# Reading a Helical Interface: A Minibinder Against an Archaeal Oxidoreductase

The surface covered by this binder is mostly oily: one face of a helix near the start of the target chain, flanked by loops that add greasy and positively charged side chains. The target is a nitroreductase family deazaflavin-dependent oxidoreductase from Archaea, and the sequence shown may be only one of its domains. The binder is an 80-residue helical minibinder.

Everything below, structures and outcomes alike, was computed; no binding was measured in the laboratory.

Target sequence: MGRAKLNAQKVFAQTHVALYRMSRGRLGGRFRKSPVLLLTTIGRKSRKKRTTPVLYIEDGENMVLVASNAGKDRDPFWWMNLKDDPSAIVQLRGRTVEVRAAQATPEEKSRYWPSLVKMYPTYDDYQKKTEREIPVVILRPLRSKC

Starting binder sequence: SPEDEVENEVQAILQDENFVAKAKELLDSLIEKAKKKGNEELVSVLEKLKKVVKEQGDNEDVKEFVADKLKLIIMYFPQQ

Co-folded model of the target and the binder:
Amino acid sequence: MGRAKLNAQKVFAQTHVALYRMSRGRLGGRFRKSPVLLLTTIGRKSRKKRTTPVLYIEDGENMVLVASNAGKDRDPFWWMNLKDDPSAIVQLRGRTVEVRAAQATPEEKSRYWPSLVKMYPTYDDYQKKTEREIPVVILRPLRSKC
Amino acid sequence: SPEDEVENEVQAILQDENFVAKAKELLDSLIEKAKKKGNEELVSVLEKLKKVVKEQGDNEDVKEFVADKLKLIIMYFPQQ
Repeated sequence: MGRAKLNAQKVFAQTHVALYRMSRGRLGGRFRKSPVLLLTTIGRKSRKKRTTPVLYIEDGENMVLVASNAGKDRDPFWWMNLKDDPSAIVQLRGRTVEVRAAQATPEEKSRYWPSLVKMYPTYDDYQKKTEREIPVVILRPLRSKC
Repeated sequence: SPEDEVENEVQAILQDENFVAKAKELLDSLIEKAKKKGNEELVSVLEKLKKVVKEQGDNEDVKEFVADKLKLIIMYFPQQ
């Protein structure tokens, strides 16, 4: 299992999750100035829970994510997991929420993209790095409390 | 404010010509603090982060992510 060179992004994610959990969510709710949630999905091969910090914006009770994978040509593992099993758990602002994921339609993506870029301008740069249409993912709470 | 002091400390390291050396030095100090508290999970995470700095610390995107995680780690210790 050992490799001579670590995957830096995996280490950064592990660090963030550890600090978030050890501080009971008091640390790690932001990356730079962008809000961060912890997303727990079911690994499609391992069937184990996998937790990843992800940037988000809110639209009412929904959370909107970008599956940018830093502009790489493949989807991040958390989106591949959600395509297999769209049930997930989100931790944000001291809360735990059960959600269901869906890919934004092209119209929905167009509507959200300006807000996503305002929240994290680097997303425009990521889209330039790849010909992959970067998915926008909407997380909807399983039980709305209106 | 404590957050401003942490930000300034990390920014000074981030902008240092010898970022890799300075970041490793800080990580060694944080590893010792984590060991004193018996926090084996934090020690493991810090050792991996130190290895990323050694192997990839010349990459500008890596430096920015390392700086972000250093801020979180430093802020964690005052929260005993």

On the target, the helix offers Ala8, Val11, Phe12, Thr15, His16, Leu19 and Met22. The loops add Lys5, Leu6, Arg26, Leu27, Gly28, Phe31 and Arg32. The binder answered with its third and fourth helices. In helix 3, Leu42, Val45, Lys48, Leu49, Lys51 and Val52 lay along the target helix and Leu6, while the side chains of Glu55 and Gln56 hydrogen-bonded to the backbone of Leu6. In helix 4, Phe65, Val66, Asp68, Lys69, Leu72, Ile73, Met75 and Tyr76 ran from Phe12 and Phe31 to Leu27 and Met22.

Each mutant was compared with the reference, the best design so far. It replaced the reference only if its predicted binding was better; otherwise its substitutions were dropped.

## 1. p.Lys48Glu + p.Lys69Leu

Both substitutions removed a positive charge from the binder. In the reference, Lys48 (helix 3) lay against target Val11. Lys69 (helix 4) touched Phe12 and Thr15 and hydrogen-bonded to His16.

For p.Lys48Glu + p.Lys69Leu, predicted binding to the target was far lower. Glu48 still met Val11, and Leu69 kept Phe12 and Thr15 but lost the hydrogen bond. Binder residues Lys51, Glu55 and Asp68 also lost their contacts. The pair does not show which substitution did the harm.

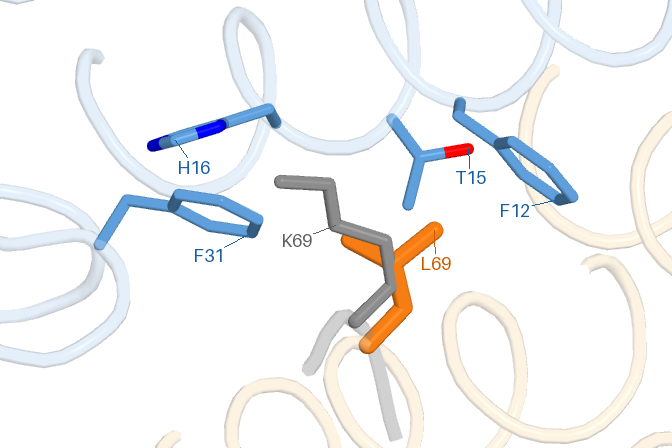
Close-up of p.Lys69Leu near target Phe12, Thr15, His16 and Phe31, with the old side chain gray, the new one orange and the target's residues blue. The close-ups each come from a single predicted structure, whose polar contacts are dashed; the description keeps to bonds found in a majority of the models.

## 2. p.Phe65Leu + p.Leu72Met

Both positions are in helix 4. Phe65 sat against target Phe12 and Phe31, and Leu72 filled a pocket edged by His16, Leu19, Leu27 and Gly28.

For the binder carrying p.Phe65Leu + p.Leu72Met, the modelled association with the target was on par with the reference. Leu65 kept both phenylalanines; Met72 kept all but Leu27. All the side chains exchanged were nonpolar, which probably explains the small effect.

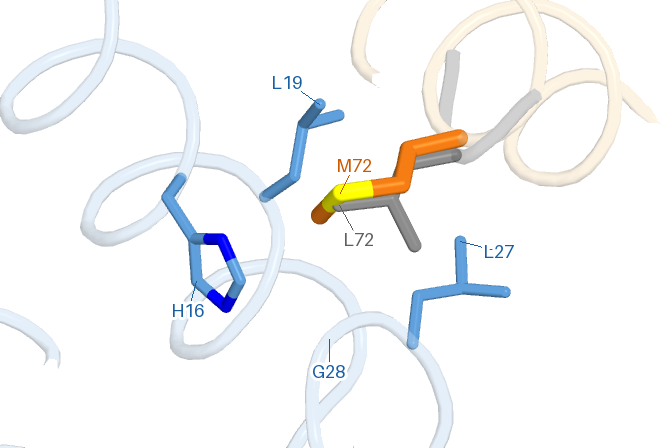
Close-up of p.Leu72Met beside target His16, Leu19, Leu27 and Gly28.

## 3. p.Leu72Met + p.Tyr76Phe

Leu72 was again replaced by methionine, this time alongside a substitution one helical turn later. Tyr76 rested on target Leu19, Met22 and Leu27, and phenylalanine differs from it only by lacking the hydroxyl.

When p.Leu72Met + p.Tyr76Phe was introduced into the reference, predicted binding was left essentially unchanged. Met72 again lost only Leu27, while Phe76 kept its three neighbors and also met Ser23. The aromatic ring, rather than the hydroxyl, probably supplied most of the contact.

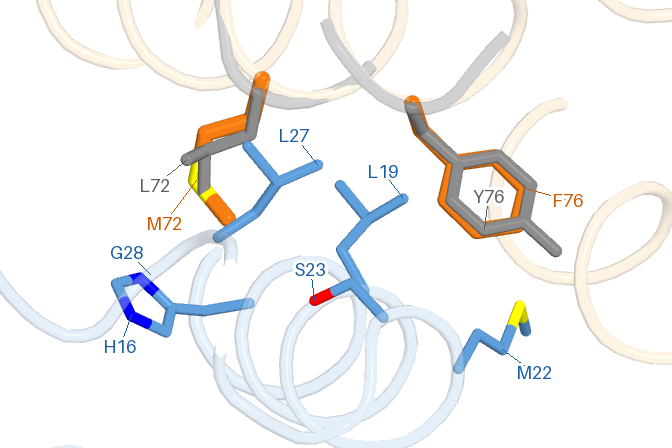
Close-up of p.Leu72Met + p.Tyr76Phe around target His16, Leu19, Met22, Ser23, Leu27 and Gly28.

## 4. p.Glu55Phe + p.Val62Leu

The side chain of Glu55, in helix 3, hydrogen-bonded to the backbone of target Leu6. Val62, in helix 4, made only marginal contact with Ala8 and Phe12.

According to the structural model, p.Glu55Phe + p.Val62Leu left binding to the target unaffected. Phe55 found no lasting partner, but the larger Leu62 now sat firmly against Ala8 and Phe12. The lost hydrogen bond and the added nonpolar contact may have offset each other.

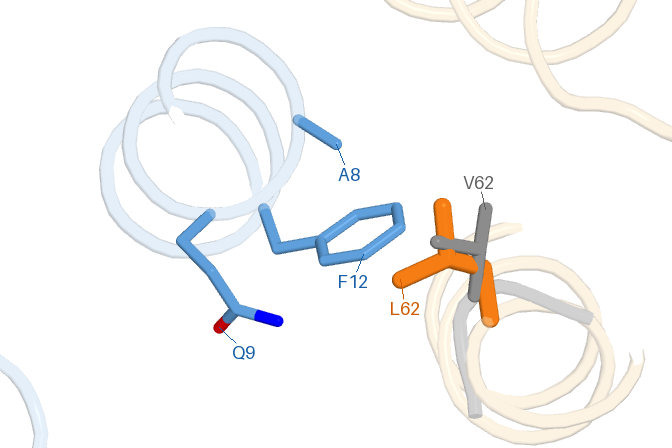
Close-up of p.Val62Leu near target Ala8, Gln9 and Phe12.

## 5. p.Leu49Lys + p.Leu72His

Here two leucines gave way to more polar residues. Leu49 (helix 3) pressed on target Phe12, and Leu72 (helix 4) on His16, Leu19, Leu27 and Gly28.

For p.Leu49Lys + p.Leu72His, predicted binding to the target was far lower. The model no longer placed the binder reliably, so there are no new contacts to interpret. Putting a charged and a polar side chain against an oily surface is the likely problem, though the two were not separated.

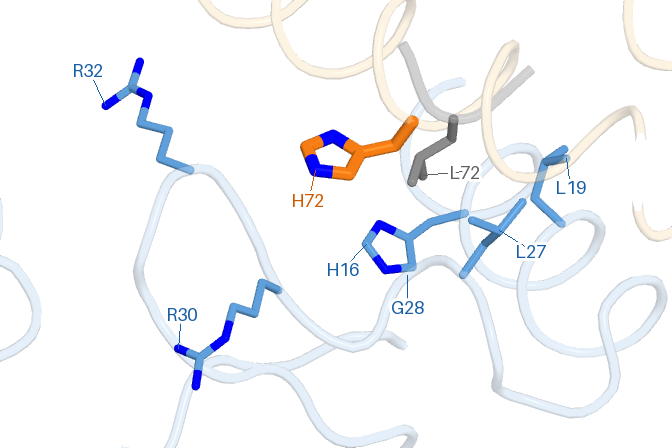
Close-up of p.Leu72His, laid onto the earlier design's pose, with target His16, Leu19, Leu27, Gly28, Arg30 and Arg32.

## 6. p.Lys48Gln + p.Gln79Met

Lys48 returned, now changed to a neutral residue; it touched target Val11. Gln79, in the loop at the end of the binder, had no lasting contact.

For the binder carrying p.Lys48Gln + p.Gln79Met, the expected association with the target was on par with the reference. Gln48 still met Val11, and Met79 reached Ser23, Arg26 and Leu27. Glu41 gained Met22, while Leu72 lost His16. Position 48 apparently did not need its positive charge, which makes the negative charge of Glu48 a suspect in the first mutant.

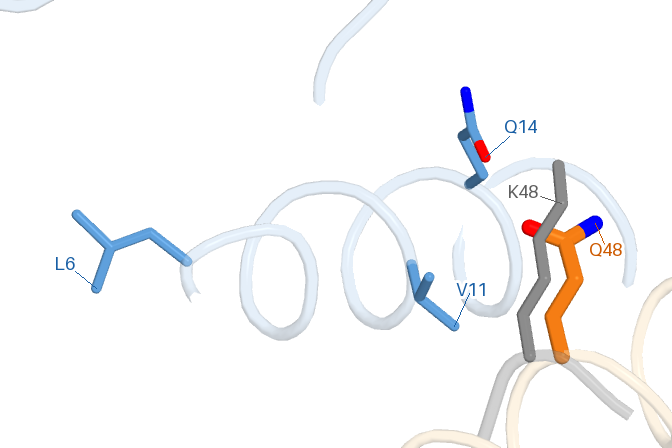
Close-up of p.Lys48Gln near target Leu6, Val11 and Gln14.

## 7. p.Leu49Thr + p.Gln79Arg

Leu49, the helix 3 residue on target Phe12, became a smaller, polar threonine. Gln79, still without a steady partner in the reference, became arginine.

When p.Leu49Thr + p.Gln79Arg was introduced into the reference, predicted binding was clearly weakened. Thr49 traded Phe12 for a hydrogen bond to Thr15, and Arg79 touched nothing steadily. Val45 gained Gln14 and Gln56 gained Ala4, but Lys51, Val52 and Glu55 all lost Leu6. Losing nonpolar cover over Phe12 probably contributed.

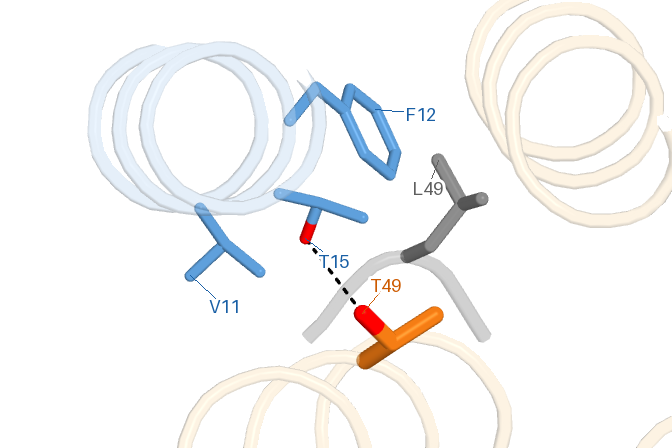
Close-up of p.Leu49Thr near target Val11, Phe12 and Thr15.

## 8. p.Leu72Phe + p.Tyr76Phe

Leu72 touched target His16, Leu19, Leu27 and Gly28; Tyr76 touched Leu19, Met22 and Leu27. This mutant placed phenylalanine at both positions.

According to the structural model, p.Leu72Phe + p.Tyr76Phe greatly decreased binding to the target. No dependable placement of the binder emerged. Since p.Tyr76Phe had been tolerated beside Met72, suspicion falls on Phe72, whose bulky, rigid ring may not have fitted where the flexible methionine did.

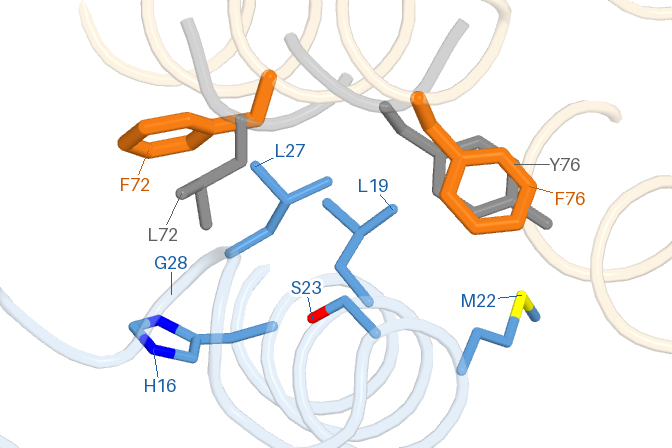
Close-up of p.Leu72Phe + p.Tyr76Phe with target His16, Leu19, Met22, Ser23, Leu27 and Gly28.

## 9. p.Met75Arg + p.Tyr76Phe

Met75 lay on target Leu27, next to Tyr76 with its contacts to Leu19, Met22 and Leu27. One substitution brought in a charge, and the other removed a hydroxyl.

For p.Met75Arg + p.Tyr76Phe, predicted binding to the target was steady. Arg75 kept Leu27, and Phe76 kept all three of its neighbors. Binder Asp68 also formed a salt bridge with target Arg32. The nonpolar part of the arginine side chain may have stood in for methionine.

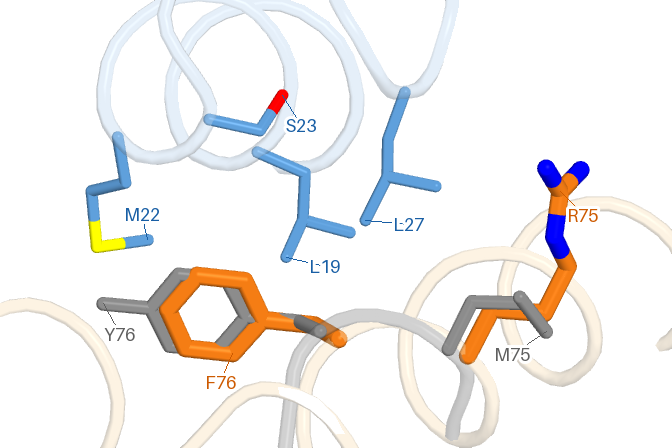
Close-up of p.Met75Arg + p.Tyr76Phe near target Leu19, Met22, Ser23 and Leu27.

## 10. p.Val52Met + p.Gln79Arg

Val52, in the middle of the helix 3 contact, touched target Leu6, Ala8, Val11 and Phe12. Gln79 had no steady contact.

For the binder carrying p.Val52Met + p.Gln79Arg, the predicted association with the target was strongly disfavored relative to the reference. The model gave no reliable arrangement of the two chains. The longer methionine may have been too large for a crowded spot, but Arg79 was also present in the weakened Thr49 mutant and cannot be cleared.

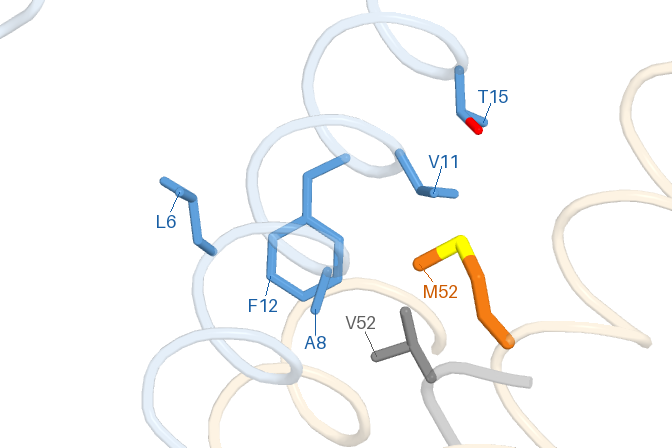
Close-up of p.Val52Met with target Leu6, Ala8, Val11, Phe12 and Thr15.

## 11. p.Lys51His + p.Lys69Leu

Lys51, in helix 3, touched target Leu6. Lys69 touched Phe12 and Thr15 and hydrogen-bonded to His16, and leucine was tried there a second time.

When p.Lys51His + p.Lys69Leu was introduced into the reference, predicted binding was left essentially unchanged. His51 kept Leu6, and Leu69 met Phe12, Thr15 and His16. Asp68 exchanged Phe31 for a salt bridge with Arg32, while Glu55 lost its hydrogen bond and Leu72 lost His16. Leu69 was therefore tolerable in this setting, which adds to the suspicion about Glu48.

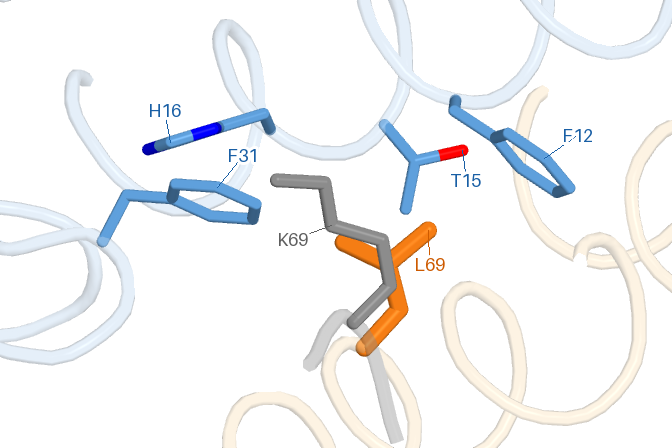
Close-up of p.Lys69Leu with target Phe12, Thr15, His16 and Phe31.

## 12. p.Val66Thr + p.Lys69Met

Val66 rested on target Phe12. Lys69, one turn further along helix 4, had its contacts with Phe12 and Thr15 and its hydrogen bond to His16.

According to the structural model, p.Val66Thr + p.Lys69Met increased binding to the target. Thr66 kept only a faint contact with Phe12, whereas Met69 lay across Phe12, Thr15 and His16, and Asp68 paired with Arg32. A long, uncharged side chain suits that mostly nonpolar patch, but the gain belongs to the pair. Both substitutions were carried into the new reference.

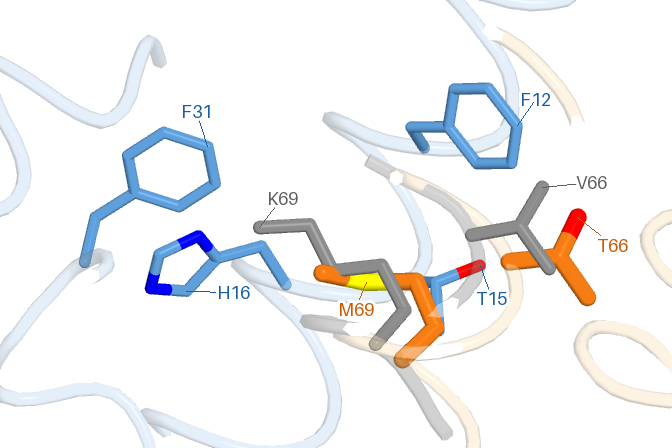
Close-up of p.Val66Thr + p.Lys69Met near target Phe12, Thr15, His16 and Phe31.

## 13. p.Asn39Phe + p.Val45Tyr

Asn39, in a loop, brushed target Met22. Val45, in helix 3, sat on Thr15. Both became large aromatic residues.

For p.Asn39Phe + p.Val45Tyr, predicted binding to the target was steady. Phe39 lost even the faint contact with Met22, while Tyr45 spread over Gln14, Thr15 and Ala18. The extra contact at 45 brought no predicted benefit, and the contacts do not say why.

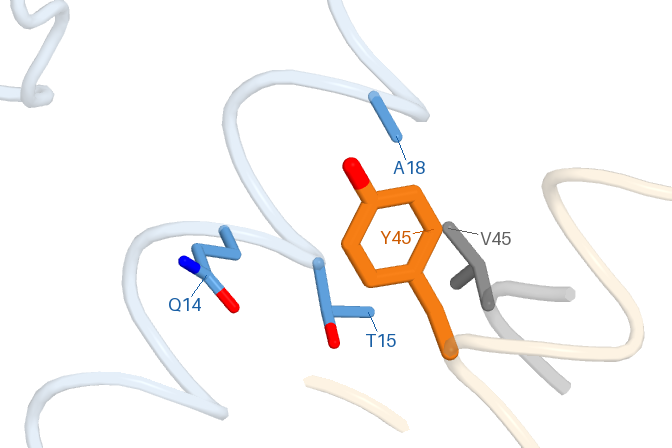
Close-up of p.Val45Tyr with target Gln14, Thr15 and Ala18.

## 14. p.Val62Ala + p.Ile73Leu

Val62 only grazed target Ala8 and Phe12. Ile73 sat on Leu19.

For the binder carrying p.Val62Ala + p.Ile73Leu, the modelled association with the target was on par with the reference. Ala62 retained a slight touch on Phe12, Leu73 kept Leu19, and Leu49 gained Val11. Leucine and isoleucine are similar in size and polarity, which fits the result.

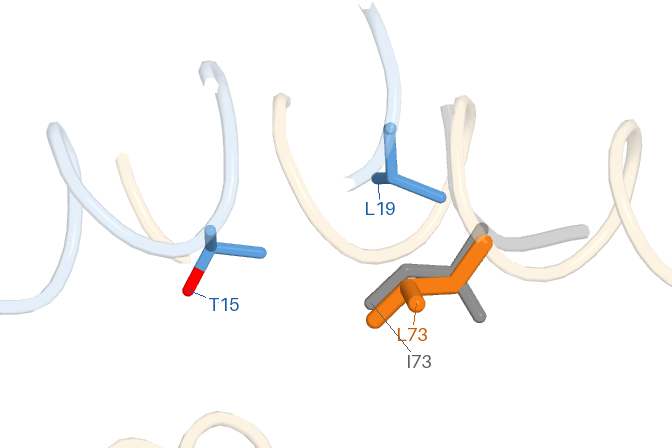
Close-up of p.Ile73Leu near target Thr15 and Leu19.

## 15. p.Phe65Leu + p.Tyr76Phe

These two substitutions had each appeared before, but never together or beside Thr66 and Met69. Phe65 touched target Phe12 and Phe31; Tyr76 touched Leu19, Met22 and Leu27.

When p.Phe65Leu + p.Tyr76Phe was introduced into the reference, predicted binding was improved. Leu65 and Phe76 touched the same target residues as their predecessors, so the contacts do not explain the gain, and it cannot be divided between them. Both joined Thr66 and Met69 in the new reference.

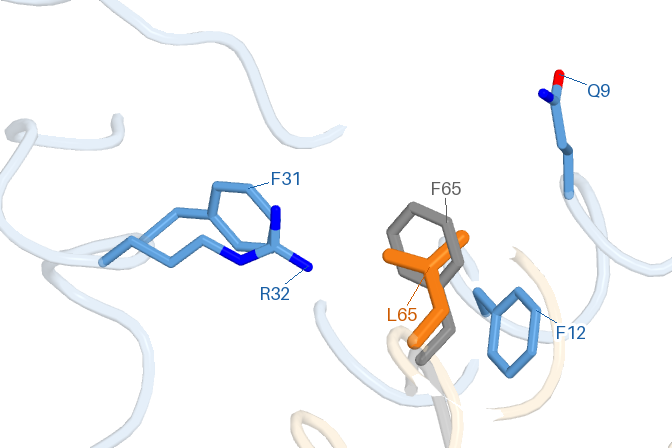
Close-up of p.Phe65Leu with target Gln9, Phe12, Phe31 and Arg32.

## 16. p.Glu41Asp + p.Met69Gln

In the current reference, Glu41 lay against target Met22, and Met69 covered Phe12, Thr15 and His16.

According to the structural model, p.Glu41Asp + p.Met69Gln clearly decreased binding to the target. The shorter Asp41 scarcely reached Met22. The side chain of Gln69 hydrogen-bonded to the backbone of Phe12 and still touched Phe12 and Thr15, but lost His16. Asp68 lost Phe31, and Leu72 lost Leu27. A polar group on this patch may have cost more than its hydrogen bond returned.

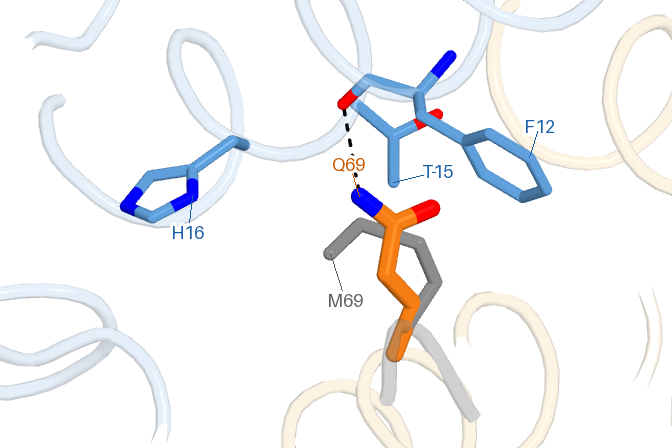
Close-up of p.Met69Gln near target Phe12, Thr15 and His16.

## 17. p.Asn39Leu + p.Phe76Tyr

Asn39 brushed target Met22. Phe76 touched Leu19, Met22 and Leu27, and here it went back to the starting tyrosine.

For p.Asn39Leu + p.Phe76Tyr, predicted binding to the target was steady. Leu39 made a firmer contact with Met22, Tyr76 kept all three neighbors, and Leu49 gained Val11. Once more, the hydroxyl at 76 seemed to matter little.

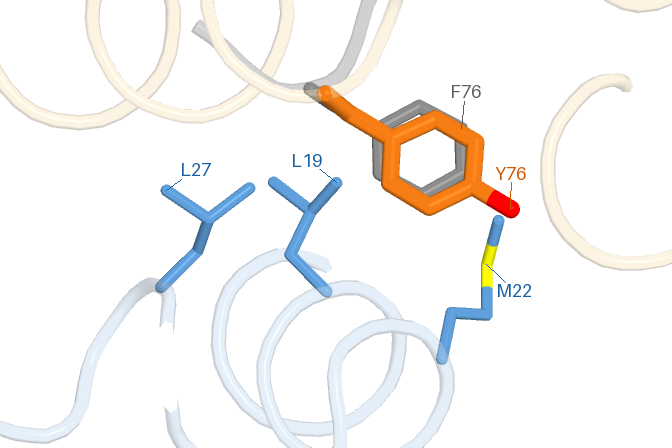
Close-up of p.Phe76Tyr with target Leu19, Met22 and Leu27.

## The best design

The best design was the mutant from section 15. It carried p.Phe65Leu + p.Val66Thr + p.Lys69Met + p.Tyr76Phe relative to the start, and was predicted to bind better than the starting binder.

Best binder sequence: SPEDEVENEVQAILQDENFVAKAKELLDSLIEKAKKKGNEELVSVLEKLKKVVKEQGDNEDVKELTADMLKLIIMFFPQQ

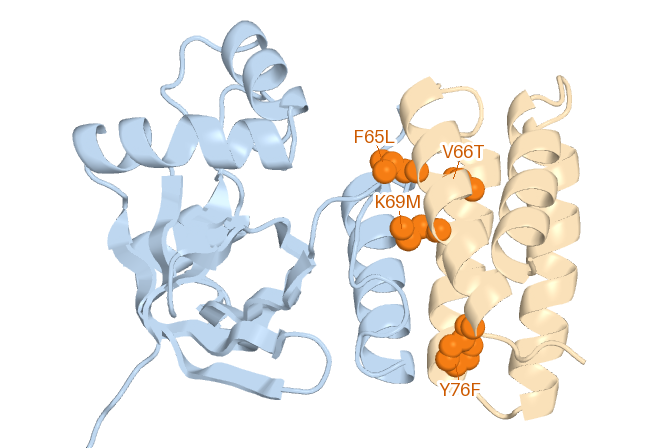
The whole final complex, with the target pale blue, the binder pale orange and the side chains that differ from the start shown as orange spheres.

## What this target wants from a binder

The predictions favored two helices presenting nonpolar side chains to the target's Phe12, Leu19 and Leu27. Position 72 favored leucine and accepted methionine; the pairs containing histidine or phenylalanine there did badly. Position 49 favored leucine, since the pairs with lysine or threonine both lost. Valine at 52 is worth keeping, although its one replacement was tested alongside Arg79.

At position 69, methionine belonged to an improving pair, leucine gave mixed results depending on its partner, and glutamine belonged to a losing pair. Leucine or phenylalanine served at 65, and phenylalanine or tyrosine at 76. Position 48 accepted lysine or glutamine, while glutamate is a suspect rather than a proven fault.

Polar contacts were less decisive. The Glu55 hydrogen bond could vanish without a predicted loss, and the salt bridge between Asp68 and target Arg32 appeared in steady and improved mutants alike. The predictions therefore favor protecting the nonpolar core first, keeping charged or ill-fitting side chains out of it, and not expecting every added contact to help.